Designing a nanobody against the bacterial hydrogenase assembly chaperone HypC/HupF

Target sequence: MCLAIPGKIKRIFDDNTAEIQIGGIIKKANLDLIPKIKVGDYVLLHAGFAIEVIDQKEALKIFRAWEGKID

Starting nanobody, numbered sequentially rather than by an antibody scheme: QVQLQESGGGLVQAGGSLRLSCAASGSISSSDAMGWYRQAPGKQRELVAAILPGGLAVYANSVKGRFTISRDNAANTVYLQMNSLKPEDTAVYYCNVIKQLGEDRFKSYWGQGTQVTVSS

Folding the sequences together gives this model.
């Protein structure tokens, strides 16, 4: 699995988009590709789309790996 | 605006193959997602496959290894190759385009649907 950014669903809007927390920033993403999603879920993001729900431990591992590579 | 024209559905025996096509008219860019959903009677519409910007394909678990999504950007067309079909694949299949209309804005467009029926 290459190069998706993990984030936490903070708010879901009526148009099936969401605010996603990625570290210290908030980005909006489309949720149409995931059938069952709720506030508090962790997701992988690609190109503005949430593509997979992951658990919190997996999200943290991926985020830490990303922090090491981006800096 | 985007209009979607689906083709390729039909009746096929279990184990057989079908190829669905969806031609999009209007402005489609590499920033847009294209894909297929399906809905069986009495069930919720579910994602089957989508192809995302950059070419990443995602699939429902129930179709992985059997279905392949592809996109011809020059023809504004998305395809779904369906192999090893099972009766549980019977559904109306809908083409879908999700356009990115700017930062953090999206618009979905849907085809009329094409019936796929898989007999045992």
């Amino acid at each position: 699995m290459c190069l998706a950014i993990p984030g936490k669903i903070k708010r879901i809007f009526d148009d099936n988009t969401a605010e996603i927390q990625i570290g210290g920033i908030i980005k909006k993403a489309n949720l149409d590709l995931i059938p069952k999603i709720k506030v508090g879920d962790y997701v992988l993001l690609h190109a503005g789309f949430a593509i997979e729900v992951i658990d919190q431990k997996e999200a943290l591992k991926i985020f830490r790996a990303w922090e090491g590579k981006i800096d | 605006q985007v209009q979607l024209q689906e083709s390729g559905g039909g009746l096929v025996q279990a184990g057989g193959s079908l190829r669905l096509s969806c031609a999009a008219s209007g402005s489609i860019s590499s920033s847009d997602a294209m894909g297929w959903y399906r809905q069986a009677p009495g069930k919720q519409r579910e994602l089957v496959a989508a192809i995302l910007p950059g070419g990443l394909a995602v699939y429902a678990n129930s179709v992985k290894g059997r279905f392949t999504i592809s996109r011809d950007n020059a023809a504004n067309t998305v395809y779904l190759q369906m192999n090893s079909l099972k009766p549980e694949d019977t559904a109306v299949y809908y083409c879908n385009v999700i356009k990115q209309l700017g930062e953090d804005r999206f618009k979905s467009y849907w085809g009329q649907g094409t019936q796929v029926t898989v007999s045992s």

All structures and binding effects described here are inferred by computation, not observed in experiments.

Problem: How does p.Leu52Phe + p.Leu56Ile, in the binder's CDR2, compare with the starting design?

Solution: Predicted affinity falls. Originally, both leucines touch target His46, and Leu52 also meets target Leu33 and Phe49. The mutant cannot be placed reliably, so no new contacts explain the drop. The starting design remains the incumbent, the best so far and the base for further swaps.

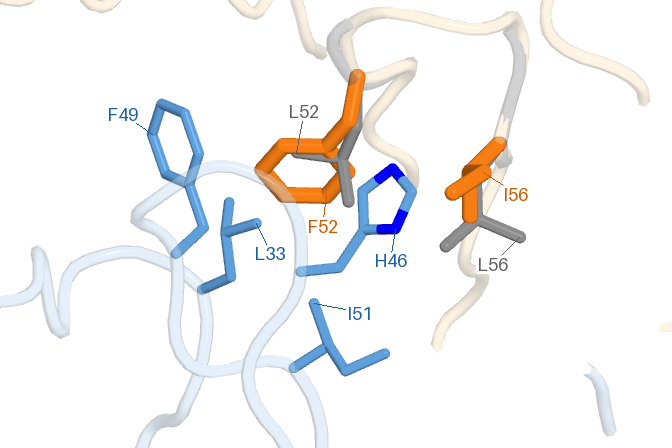
Swaps p.Leu52Phe + p.Leu56Ile overlaid on the earlier pose, with old side chains gray, new ones orange and target Leu33, His46, Phe49 and Ile51 blue. These views use one predicted model apiece and draw its polar contacts as dashes; only those that persist from model to model count as bonds in the text.

Problem: What does p.Leu52Phe + p.Gly54Ser do in CDR2?

Solution: The modelled interaction gets much stronger, and this mutant becomes the incumbent. Phe52 keeps leucine's partners and adds target Ala47 and Ile51. Ser54 hydrogen-bonds to target His46, where glycine had no lasting contact. The larger ring plausibly covers more hydrophobic surface while serine secures its polar edge, though neither swap is isolated.

Elsewhere, binder Ala50, Leu56 and Phe106 gain target Leu33, Ile51 and Ala29, respectively. Binder Pro53 loses target Ala47 and its backbone hydrogen bond to His46, and binder Gln100 leaves target Phe49.

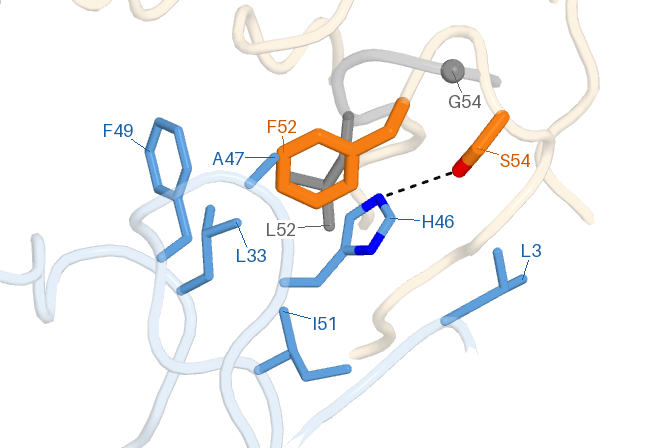
Swaps p.Leu52Phe + p.Gly54Ser with target Leu33, His46, Ala47, Phe49 and Ile51.

Problem: What follows from p.Leu56Ile + p.Gly102Ser, in CDR2 and CDR3?

Solution: Predicted affinity rises, and both swaps are kept. Branched differently from leucine, Ile56 still touches target His46 but trades Ile51 for Leu3. Binder position 102 makes no stable contact either way, and Gln100 loses its hydrogen bond to the target's Ala47 backbone. Credit cannot be divided. Phe52 with Ile56 fared poorly earlier, so context seems to matter.

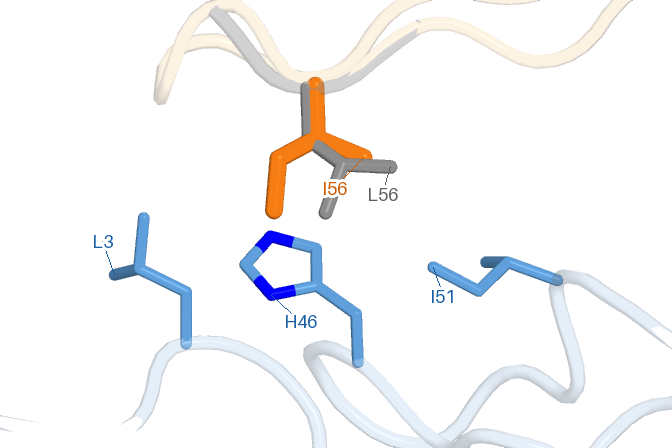
Swap p.Leu56Ile with target Leu3, His46 and Ile51.

Problem: How does p.Ser31Gln fare in CDR1?

Solution: Predicted affinity is essentially unchanged, so the incumbent stays. Serine grazes target Ala47 and Phe49, whereas the longer glutamine rests against Ala47. Binder Ile56 loses target Leu3, perhaps offsetting that gain.

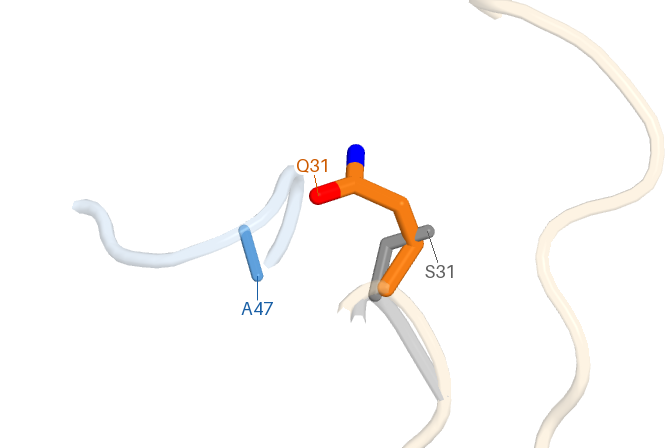
Swap p.Ser31Gln beside target Ala47.

Problem: What is the effect of p.Pro53Leu in CDR2?

Solution: It outperforms the incumbent in silico and replaces it. Neither residue steadily touches the target, and binder Phe52 loses target Ala47, so contacts do not explain the gain. Removing proline's backbone constraint may help the loop settle.

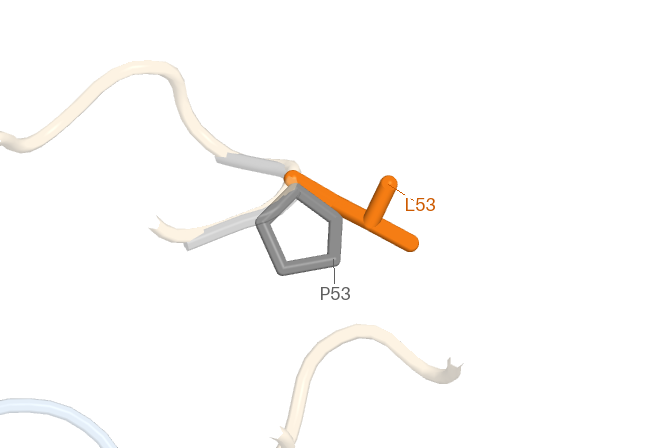
Swap p.Pro53Leu, with no target residue near enough to draw.

Problem: What happens with p.Phe52His + p.Gln100Asn, in CDR2 and CDR3?

Solution: The modelled interaction gets much weaker. In the incumbent, Phe52 lies against target Leu33, His46, Phe49 and Ile51, while Gln100 only brushes target Gly48. The mutant has no dependable pose. Polar histidine may suit that largely oily patch poorly, though asparagine could contribute.

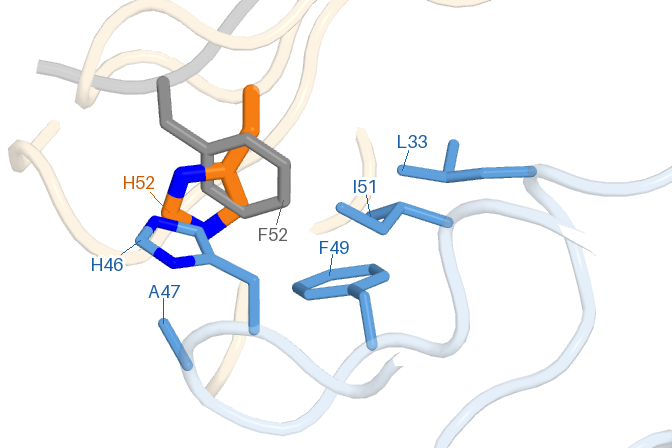
Swap p.Phe52His among target Leu33, His46, Phe49 and Ile51.

Problem: How does p.Ala33Ile in CDR1 compare?

Solution: It is computed to be strongly unfavorable. Alanine's methyl group sits against target Phe49, and with isoleucine the binder's placement becomes uncertain. There is probably too little room for a bulky branch.

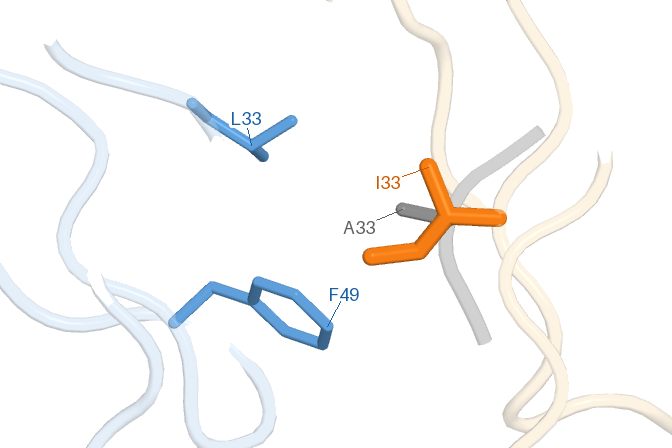
Swap p.Ala33Ile near target Leu33 and Phe49.

Problem: What comes of p.Ser31Phe + p.Ser54Lys, in CDR1 and CDR2?

Solution: Predicted affinity falls sharply, and no trustworthy complex emerges. Binder Ser31 skims target Ala47 and Phe49, and Ser54 hydrogen-bonds to target His46. A long, charged lysine is unlikely to reproduce that bond, but either swap could be responsible.

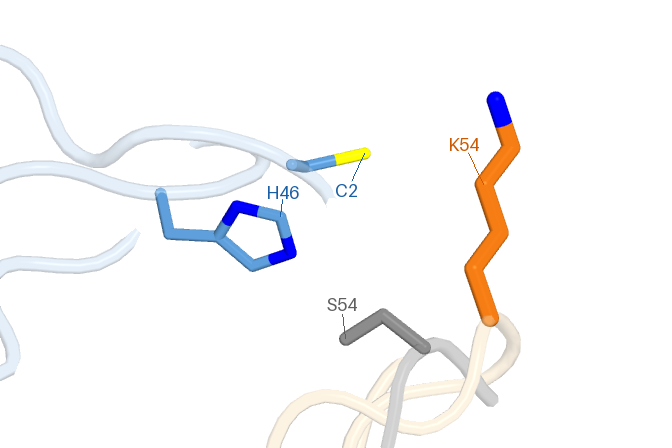
Swap p.Ser54Lys with target Cys2 and His46.

Problem: Where does p.Ala50Met + p.Phe52Met, in CDR2, stand?

Solution: It underperforms badly in silico, without a settled pose. Binder Ala50 and Phe52 share target Leu33 in the incumbent. Methionine is hydrophobic too, but may crowd position 50 or lack the flat shape that suits position 52.

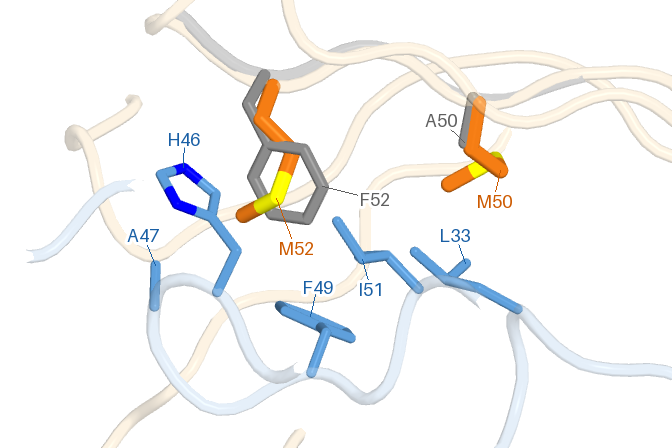
Swaps p.Ala50Met + p.Phe52Met with target Leu33, His46, Phe49 and Ile51.

Problem: What does p.Phe52Lys + p.Asp104Glu, in CDR2 and CDR3, change?

Solution: The modelled interaction becomes far weaker, and its geometry is unresolved. Lysine brings a charge to the mostly nonpolar patch that binder Phe52 covers. Glutamate preserves the charge of binder Asp104, which touches target Lys28, making lysine the likelier cause.

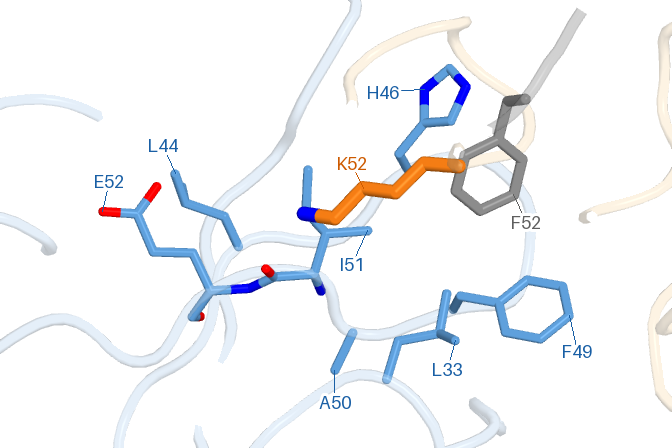
Swap p.Phe52Lys overlaid on the earlier pose, near target Leu33, His46, Phe49 and Ile51.

Problem: How does p.Ala33Ile + p.Phe52Leu, in CDR1 and CDR2, perform?

Solution: The pair is computed to be highly unfavorable. Both original residues touch target Phe49, and the mutant has no credible placement. Ile33 alone already causes a large drop, so the cost of restoring leucine is unknown.

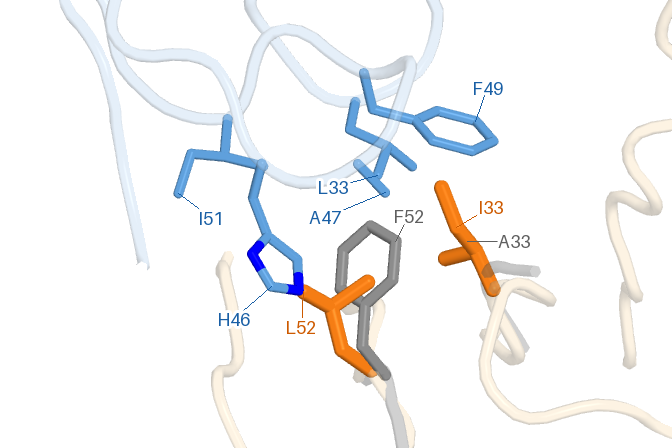
Swaps p.Ala33Ile + p.Phe52Leu overlaid on the earlier pose, with target Leu33, His46 and Phe49.

Problem: What results from p.Phe52Tyr + p.Asp104Gly, in CDR2 and CDR3?

Solution: Predicted affinity falls steeply, leaving the pose in doubt. Tyrosine's hydroxyl may fit poorly in the patch around target Leu33 and Ile51, while glycine removes the side chain that meets target Lys28 and may loosen the loop. The effects cannot be separated.

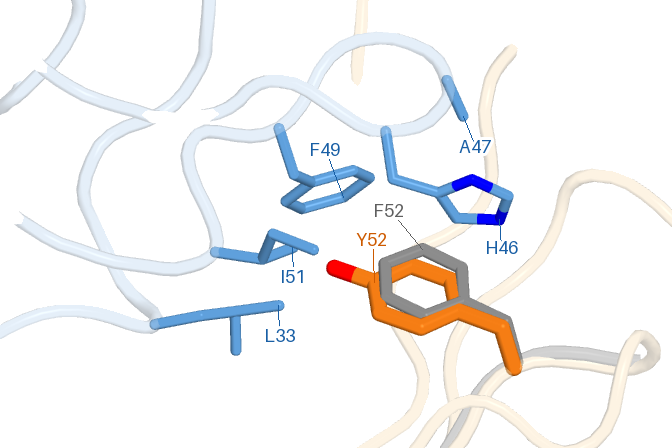
Swap p.Phe52Tyr overlaid on the earlier pose, with target Leu33, His46, Phe49 and Ile51.

Problem: What does p.Phe106Leu do in CDR3?

Solution: It underperforms by a wide margin in silico. Phenylalanine spans target Thr17, Asn30, Gly48 and Phe49, whereas leucine reaches only Asn30 and Phe49. Binder Ala50, Ile98 and Asp104 also lose target Leu33, Asp32 and Lys28, respectively. Renewed contacts with target Ala47, through binder Phe52 and a Gln100 hydrogen bond, do not compensate. The broad ring appears to seat the wider interface.

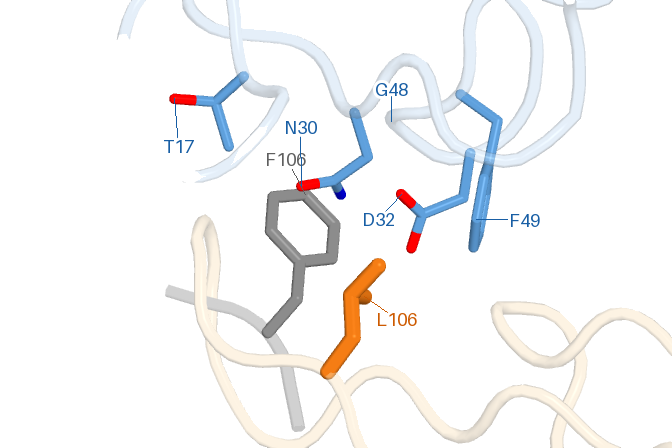
Swap p.Phe106Leu with target Thr17, Asn30, Asp32, Gly48 and Phe49.

Problem: How does p.Glu103Ser in CDR3 fare?

Solution: It roughly ties in silico and is not kept. Glutamate only skirts target Lys27 and Lys28, and serine skirts Lys28, suggesting that this peripheral charge contributes little.

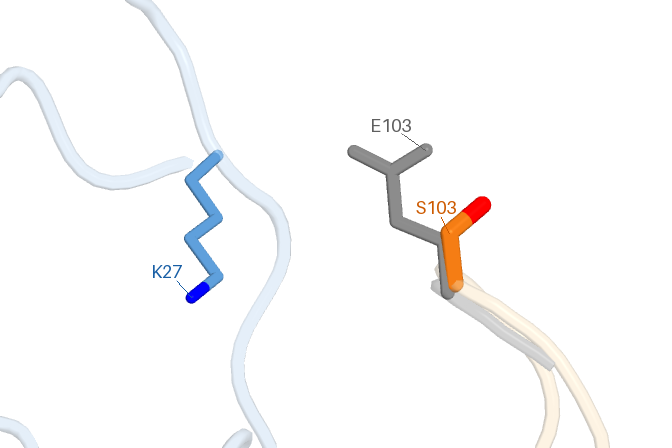
Swap p.Glu103Ser beside target Lys27.

Problem: What happens with p.Ser31Ile + p.Ala33Glu in CDR1?

Solution: A much weaker modelled interaction results, with no reliable arrangement. Binder Ser31 brushes target Ala47 and Phe49, and Ala33 rests on that same ring. Added bulk at either position, or a charge against the ring, could explain the loss.

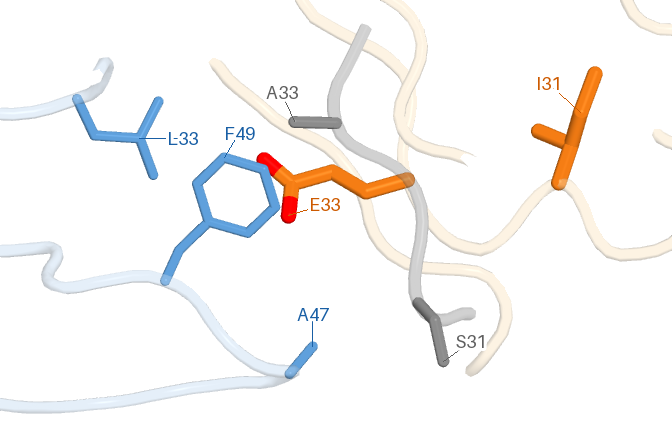
Swaps p.Ser31Ile + p.Ala33Glu with target Leu33, Ala47 and Phe49.

Problem: What does p.Ser31Phe do alone in CDR1?

Solution: Predicted affinity falls a long way, and the binder cannot be positioned with confidence. Serine's faint contacts with target Ala47 and Phe49 hardly explain this. Since flexible glutamine was tolerated earlier, the rigid ring may be too awkward to accommodate.

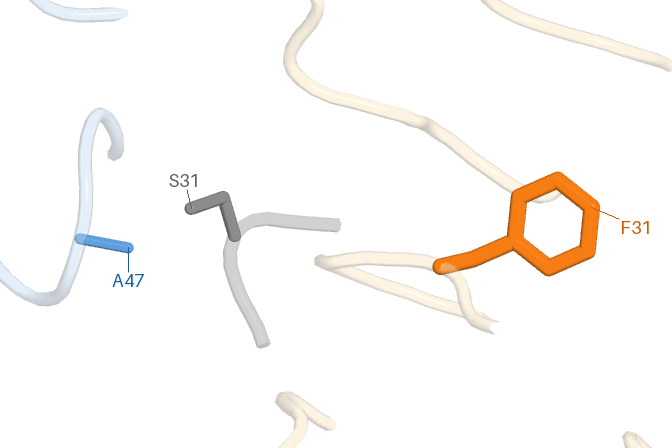
Swap p.Ser31Phe overlaid on the earlier pose, beside target Ala47.

Problem: How does p.Ser30Gly + p.Asp104Glu, in CDR1 and CDR3, compare?

Solution: The modelled interaction holds about level, and the incumbent stays. Binder position 30 still grazes target Ala47, and either acid at 104 meets target Lys28. This supports the inference that Lys52 caused the earlier drop when paired with Glu104.

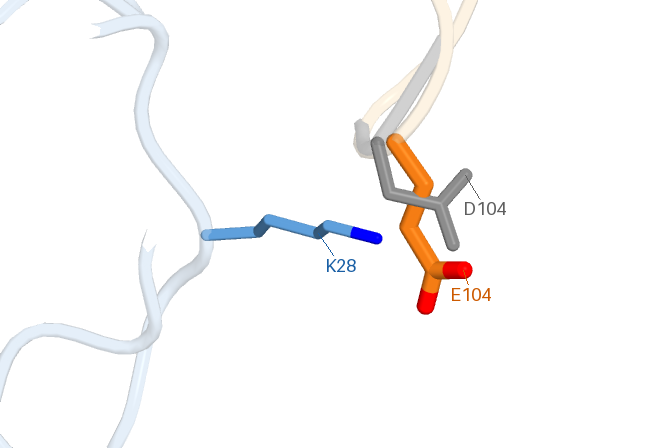
Swap p.Asp104Glu beside target Lys28.

The best design overall carries p.Leu52Phe + p.Pro53Leu + p.Gly54Ser + p.Leu56Ile + p.Gly102Ser. It far outperforms the start in silico and has a confidently predicted interface.

Final sequence: QVQLQESGGGLVQAGGSLRLSCAASGSISSSDAMGWYRQAPGKQRELVAAIFLSGIAVYANSVKGRFTISRDNAANTVYLQMNSLKPEDTAVYYCNVIKQLSEDRFKSYWGQGTQVTVSS

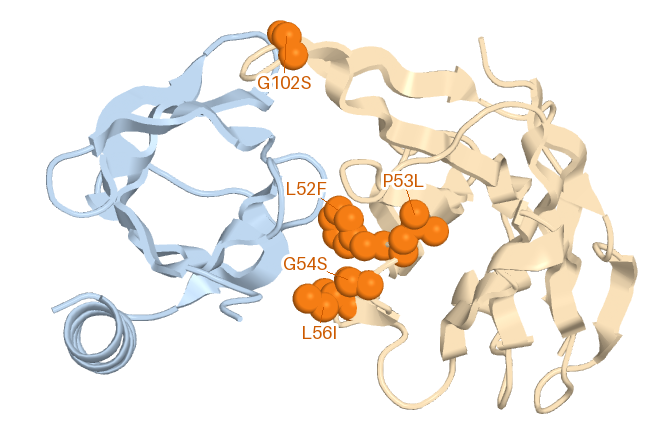
The final complex, with the target pale blue, the binder pale orange and side chains that differ from the start as orange spheres.

For this target, the predictions favor two aromatic anchors on the binder: Phe52 against target Leu33, His46, Phe49 and Ile51, and Phe106 across target Thr17, Asn30, Gly48 and Phe49. Only Phe106 is tested by a lone swap. Nonpolar binder residues surround them, with small Ala33 on target Phe49, Leu47, Ala50 and Val58 on target Leu33, and Ile98 on target Asp32 and Phe49. Target His46 takes a hydrogen bond from binder Ser54 and packing from Ile56, while target Lys28 accepts either acid at binder position 104. Leucine is favored over proline at binder position 53, despite making no steady contact.

The predictions argue against a bulky branch at binder position 33, phenylalanine at 31 and shrinking 106 to leucine. Less directly, through paired swaps, they also discourage polar, charged or non-aromatic replacements at 52 and long side chains at 50 or 54.